Student: Which surface of the target, the SMI1/KNR4 family protein SUKH-1 from Paenibacillaceae, does this two-helix minibinder cover?

Target: MDYIELIDRLKAAGARFTHGLSPNEFDQIEHRYGFQFPPDYKEFLSIAMPISDKFINWRDNSEHNIAQIHSRMNWCLEGLLLDVEQNKFWYYEWGSKPSNVEEAKAKCEAEYHKAPKLIPIYAHRYIPETPAEAGNPILSVYQTDIIYYGENLYAYLMVEFGLKSYDEIDYDSIKPIRFWSDIMDMWEADYQI

Starting binder: MRERLEEARAEIQRAFSAEIDRIREKKAAGADRAEVRRARQELHDELDRLDDEVLERLKEEEQ

Tutor: It covers strand residues including Tyr142, Asp145 and Ile147, flanked by His124 and Trp187. Three-letter names mean target residues unless marked as the binder's. All structures and outcomes here are computed, not measured.

Student: Take binder phenylalanine 16 to serine and lysine 27 to histidine in helix 1, with arginine 37 to phenylalanine in helix 2. The originals touch Tyr142, Trp187 and Tyr171, respectively. Does the modelled complex tighten or loosen?

Tutor: It loosens. Serine hydrogen-bonds to Gln143 but leaves Tyr142, and histidine leaves Trp187. The new phenylalanine's contact with Ile147 apparently cannot compensate.

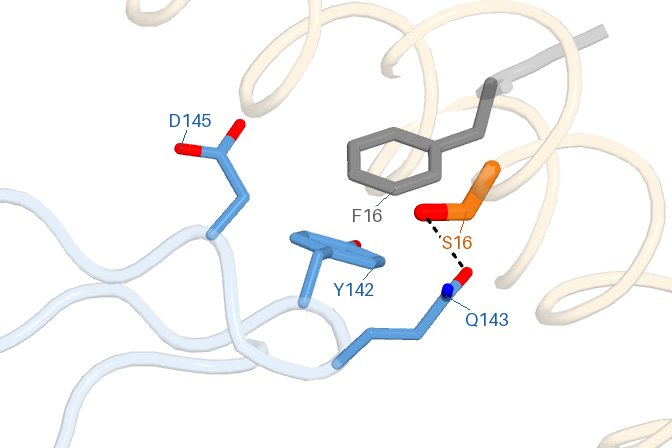
Phenylalanine 16 to serine near Tyr142, Gln143 and Asp145, with old side chains gray, new ones orange and target residues blue. Throughout, dashed lines are the polar contacts of just the one model drawn; a bond that most other predictions lack is treated as absent in the text.

Student: In helix 2, valine 36 rests on Trp187, arginine 40 pairs with Asp145, and lysine 59 has no steady partner. Is predicted binding worse with valine 36 to tryptophan, arginine 40 to valine and lysine 59 to histidine?

Tutor: Yes, much worse. Tryptophan meets Tyr191, while the new valine keeps only Ile147. Losing the salt bridge and a hydrogen bond to Ile146's backbone probably matters.

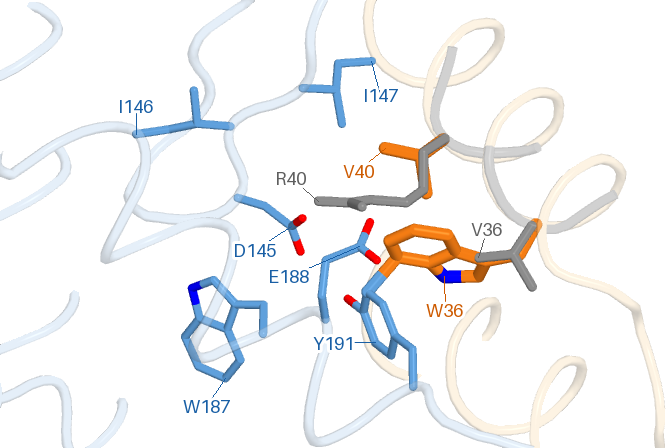
Arginine 40 to valine and valine 36 to tryptophan near Asp145 and Trp187.

Student: Do arginine 37 to glutamine, arginine 38 to leucine and glutamine 41 to methionine enhance predicted binding? These helix 2 positions contact Tyr171, Asp167 and Tyr149, respectively.

Tutor: No, it diminishes. Leucine and methionine lie against Tyr166, but the Asp167 salt bridge disappears and Tyr171 is only grazed, perhaps outweighing the added hydrophobic contact.

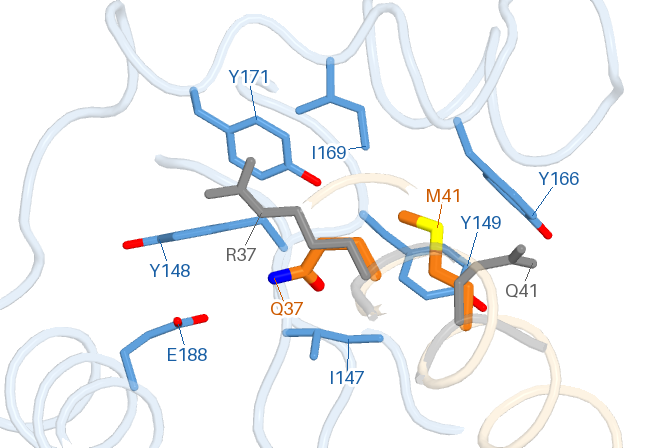
Glutamine 41 to methionine and arginine 37 to glutamine near Tyr149, Tyr166 and Tyr171.

Student: How do phenylalanine 16 to tyrosine, isoleucine 20 to methionine and isoleucine 23 to leucine compare in predicted affinity? In helix 1, the first two touch Asp145; the third brushes Trp187.

Tutor: They fall short of the best design so far. Tyrosine loses Gln143, methionine keeps its partners, and leucine has none. Such small differences offer no clear explanation.

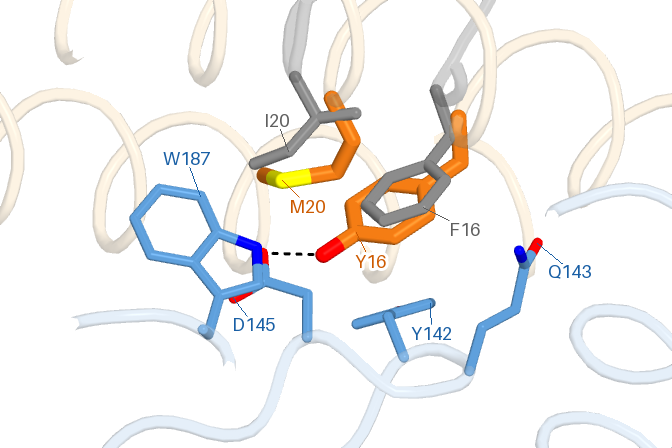
Phenylalanine 16 to tyrosine and isoleucine 20 to methionine near Tyr142, Asp145 and Trp187.

Student: Arginine 24, in helix 1, pairs with Asp190; loop alanine 31 is free; glutamine 41 bonds to Tyr149. Would arginine 24 to valine, alanine 31 to isoleucine and glutamine 41 to tyrosine make the modelled complex more or less stable?

Tutor: Far less stable. Tyrosine gains hydrogen bonds to Tyr171 and Tyr148's backbone, but valine loses Asp190 and Trp187, possibly because it is too short.

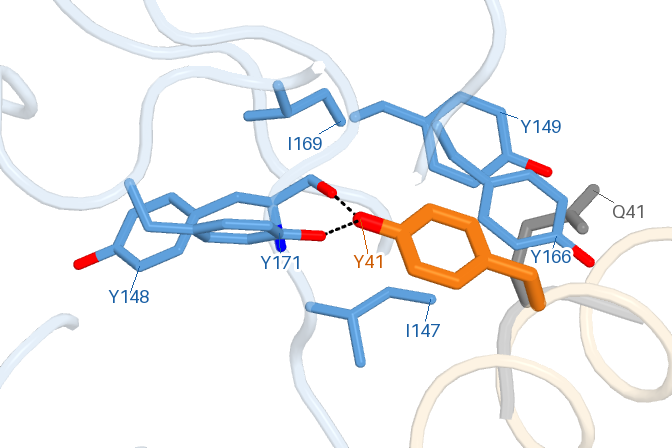
Glutamine 41 to tyrosine near Tyr148, Tyr149 and Tyr171.

Student: What about arginine 37 to tryptophan, arginine 40 to phenylalanine and histidine 44 to asparagine? The arginines touch Tyr171 and Asp145, and this helix 2 histidine hydrogen-bonds to Ser140 and Asp145. Is the computed complex tighter or looser?

Tutor: Much looser, and the binder shifts. Both new rings reach Ile147, but asparagine holds only Tyr142. The polar network around Asp145 may position the binder.

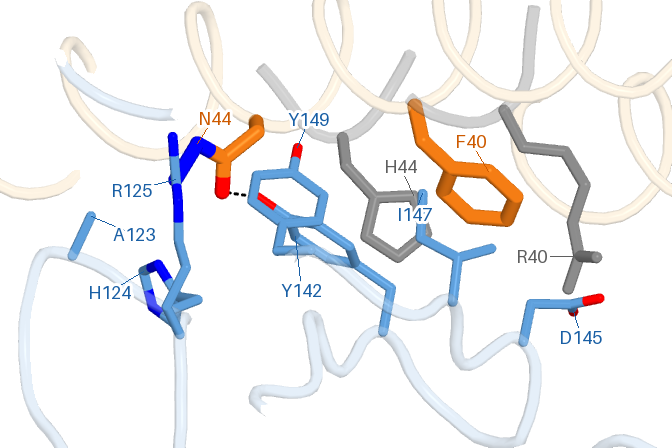
Histidine 44 to asparagine and arginine 40 to phenylalanine near Tyr142, Asp145 and Ile147.

Student: Should I expect worse binding from arginine 24 to leucine, histidine 44 to serine and aspartate 51 to isoleucine? They currently touch Trp187, Asp145 and, late in helix 2, His124.

Tutor: Yes, far worse in the model, with a different binding orientation. Serine touches only Tyr142 and the others lack steady contacts, suggesting too few anchors remain.

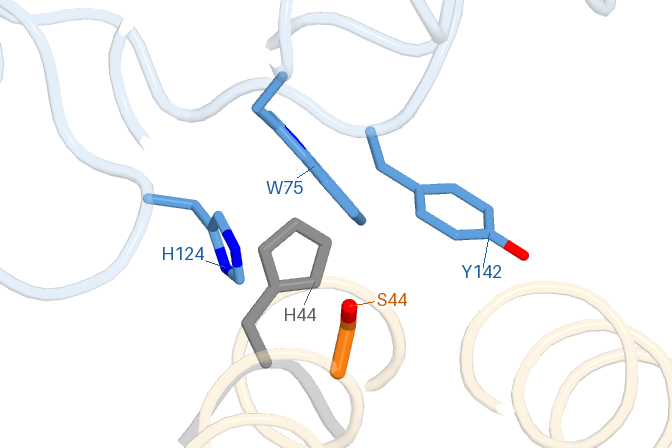
Histidine 44 to serine near His124 and Tyr142, with the old binder overlaid on the new pose.

Student: Is predicted binding enhanced by arginine 9 to glutamine, aspartate 48 to glutamate and aspartate 51 to glutamate? Position 9, in helix 1, is free; 48 pairs with Arg125; 51 touches His124.

Tutor: Yes, and this becomes the best design so far. Binder Glu48 keeps the salt bridge, Glu51 of the binder hydrogen-bonds to His124, and binder Lys27 gains Asp190. Longer acids may reach better, though no replacement is isolated.

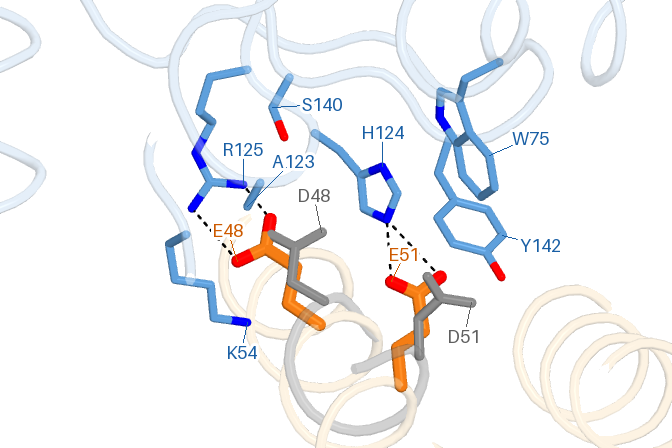
Aspartate 48 to glutamate and aspartate 51 to glutamate near His124 and Arg125.

Student: From there, how does predicted affinity compare with isoleucine 12 to threonine, phenylalanine 16 to isoleucine and arginine 24 to glutamine? These helix 1 positions touch nothing steadily, Tyr142 and Asp145, and Trp187, respectively.

Tutor: It falls far short. The new isoleucine misses Asp145, glutamine leaves Trp187, and binder His44 loses a hydrogen bond to Asp145. Smaller side chains may support this region poorly.

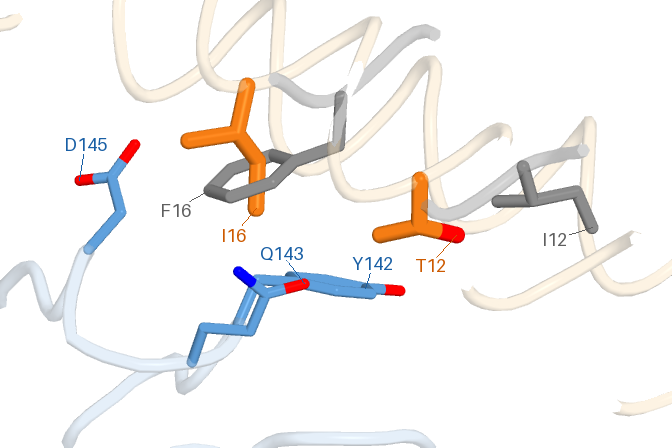
Phenylalanine 16 to isoleucine and isoleucine 12 to threonine near Tyr142, Gln143 and Asp145.

Student: Would glutamine 13 to histidine, lysine 27 to tyrosine and histidine 44 to lysine stabilize the modelled complex? Their present partners include Leu82, Asp190 and Ser140, respectively.

Tutor: It is far less stable. The new histidine bonds to Tyr142 and the new lysine pairs with Asp145, but tyrosine loses Asp190 and Trp187. Charge alone probably cannot replace the ring's fit at 44.

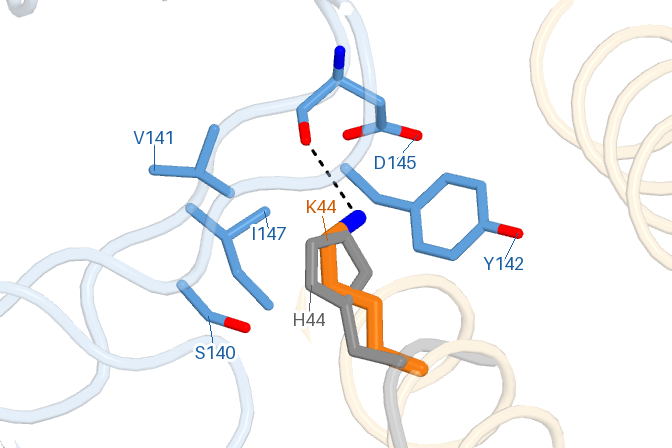
Histidine 44 to lysine near Ser140, Tyr142 and Asp145.

Student: Do glutamine 13 to glutamate, phenylalanine 16 to glutamine and arginine 40 to phenylalanine, at the Leu82, Tyr142 and Asp145 contacts, tighten or loosen the predicted complex?

Tutor: They loosen it greatly. Positions 13 and 16 now only skim the target. Phenylalanine touches Asp145 but cannot balance its charge, a likely cost.

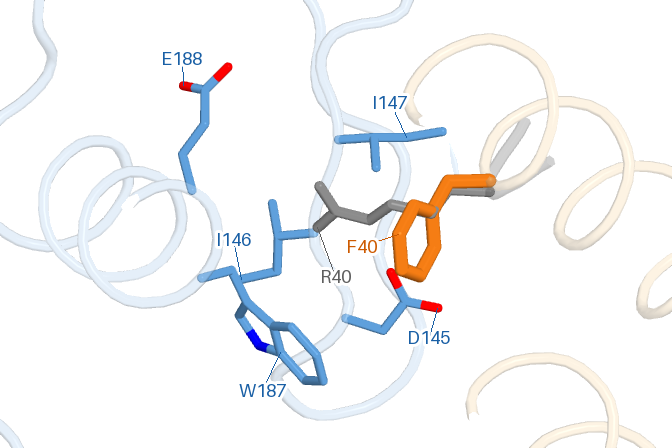
Arginine 40 to phenylalanine near Asp145, Ile147 and Trp187.

Student: Is predicted binding worse with valine 36 to leucine, arginine 40 to phenylalanine and glutamate 51 to tyrosine? The first two lie on Trp187; the third bonds to His124.

Tutor: Yes, worse. Leucine leaves Trp187, phenylalanine adds Tyr191 and Ile193, and tyrosine adds Trp75. This packing seemingly cannot repay the lost bonds to Asp145 and His124.

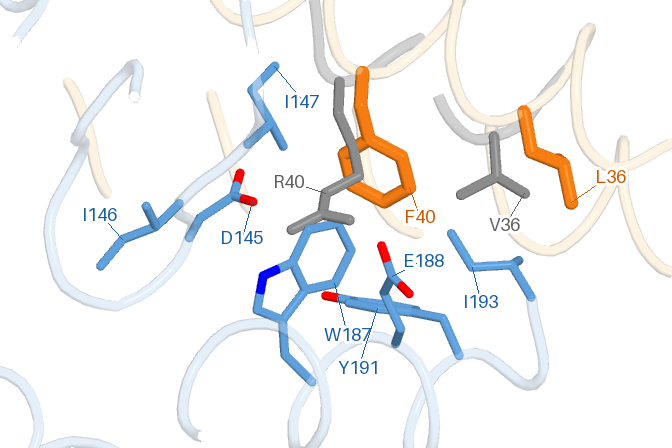
Arginine 40 to phenylalanine and valine 36 to leucine near Asp145, Trp187 and Ile193.

Student: Do phenylalanine 16 to leucine, glutamate 48 to arginine and glutamate 51 to aspartate enhance computed binding? They now contact Tyr142, Arg125 and His124, respectively.

Tutor: No, it diminishes. Leucine keeps its partners and aspartate still bonds to His124, but arginine sits beside Lys54 and Arg125, where repulsion is likely.

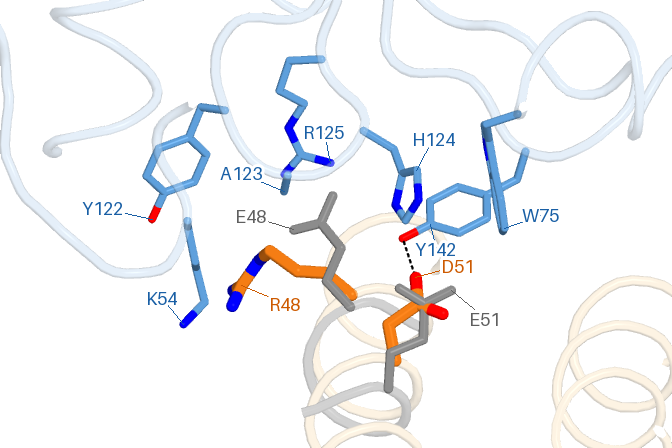
Glutamate 48 to arginine and glutamate 51 to aspartate near Lys54, His124 and Arg125.

Student: How do arginine 24 to isoleucine, lysine 27 to glutamate and histidine 44 to glutamate compare in predicted affinity? The first two lie against Trp187; histidine bonds to Asp145.

Tutor: This variant falls far short, and no reliable placement emerges, so its contacts are unknown. Acids near Asp145 and Asp190 would plausibly be repelled.

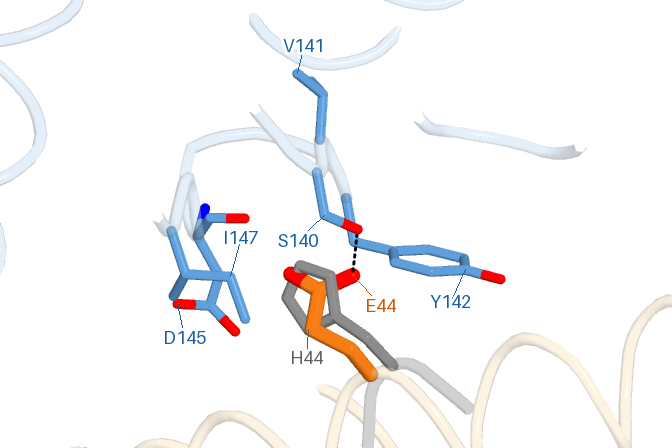
Histidine 44 to glutamate near Ser140, Tyr142 and Asp145.

Student: In helix 2, glutamine 41 bonds to Tyr149, aspartate 45 pairs with Arg125, and leucine 47 touches Tyr142. Is the modelled complex more or less stable with glutamine 41 to alanine, aspartate 45 to arginine and leucine 47 to valine?

Tutor: More stable, making this the best design so far. Alanine touches Tyr166, arginine bonds to Tyr149, and valine keeps Tyr142, which binder Gln9 and Gln13 now reach. Smaller residues may let the helices settle, but the contacts don't explain why losing the salt bridge is tolerated.

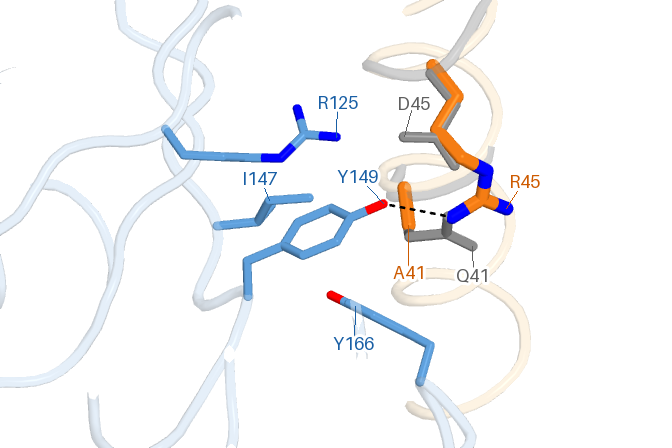
Glutamine 41 to alanine and aspartate 45 to arginine near Arg125, Tyr149 and Tyr166.

Student: On that design, do lysine 27 to arginine, arginine 37 to histidine and arginine 40 to phenylalanine tighten the computed complex? They currently contact Asp190, Tyr171, and both Asp145 and Glu188, respectively.

Tutor: They loosen it sharply. The new arginine pairs with Glu188 and histidine keeps Tyr171, but phenylalanine forfeits both salt bridges, probably a major cost.

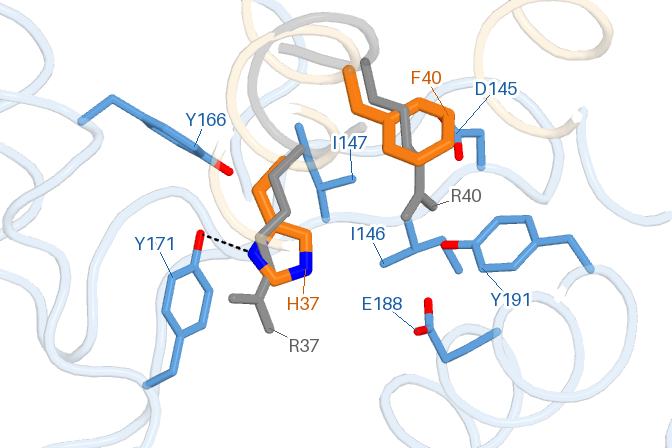
Arginine 40 to phenylalanine and arginine 37 to histidine near Asp145, Tyr171 and Glu188.

Student: Is predicted binding worse with arginine 33 to aspartate, glutamate 51 to aspartate and aspartate 52 to asparagine? These helix 2 residues bond to Glu188, His124 and Lys54, respectively.

Tutor: Yes, worse. Position 33 now faces a like charge, and the others make only glancing contact. Two lost salt bridges probably contribute.

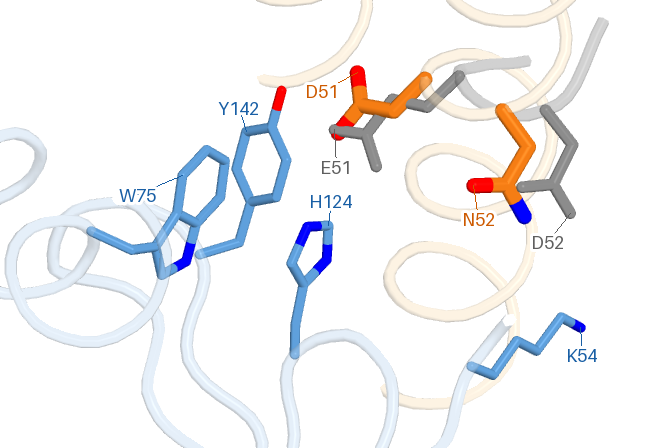
Glutamate 51 to aspartate and aspartate 52 to asparagine near Lys54 and His124.

Student: Which design is best overall, and what does this target want?

Tutor: The one combining binder Gln9, Ala41, Arg45, Val47, Glu48 and Glu51, predicted to bind far better than the start.

Final binder: MRERLEEAQAEIQRAFSAEIDRIREKKAAGADRAEVRRARAELHREVERLEDEVLERLKEEEQ

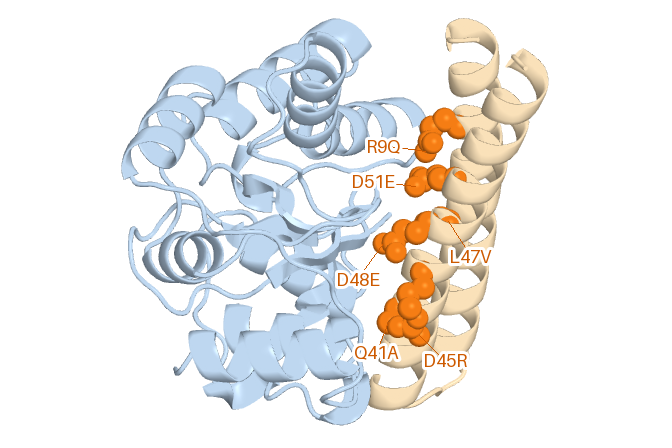
The final complex, with the target pale blue, the binder pale orange and changed side chains as orange spheres.

Tutor: Replacements come in groups, so individual roles are inferred. The predictions favor a core of binder Arg40 and His44 bonding to Asp145, with binder Phe16 against Tyr142. They favor long, positive side chains at binder positions 24, 27 and 33, toward Trp187, Glu188 and Asp190, and acids at 48, 51 and 52, toward Arg125, His124 and Lys54. Small residues appear acceptable at 41 and 47. They disfavor reversing those flanking charges or trading the core's polar bonds for hydrophobic bulk.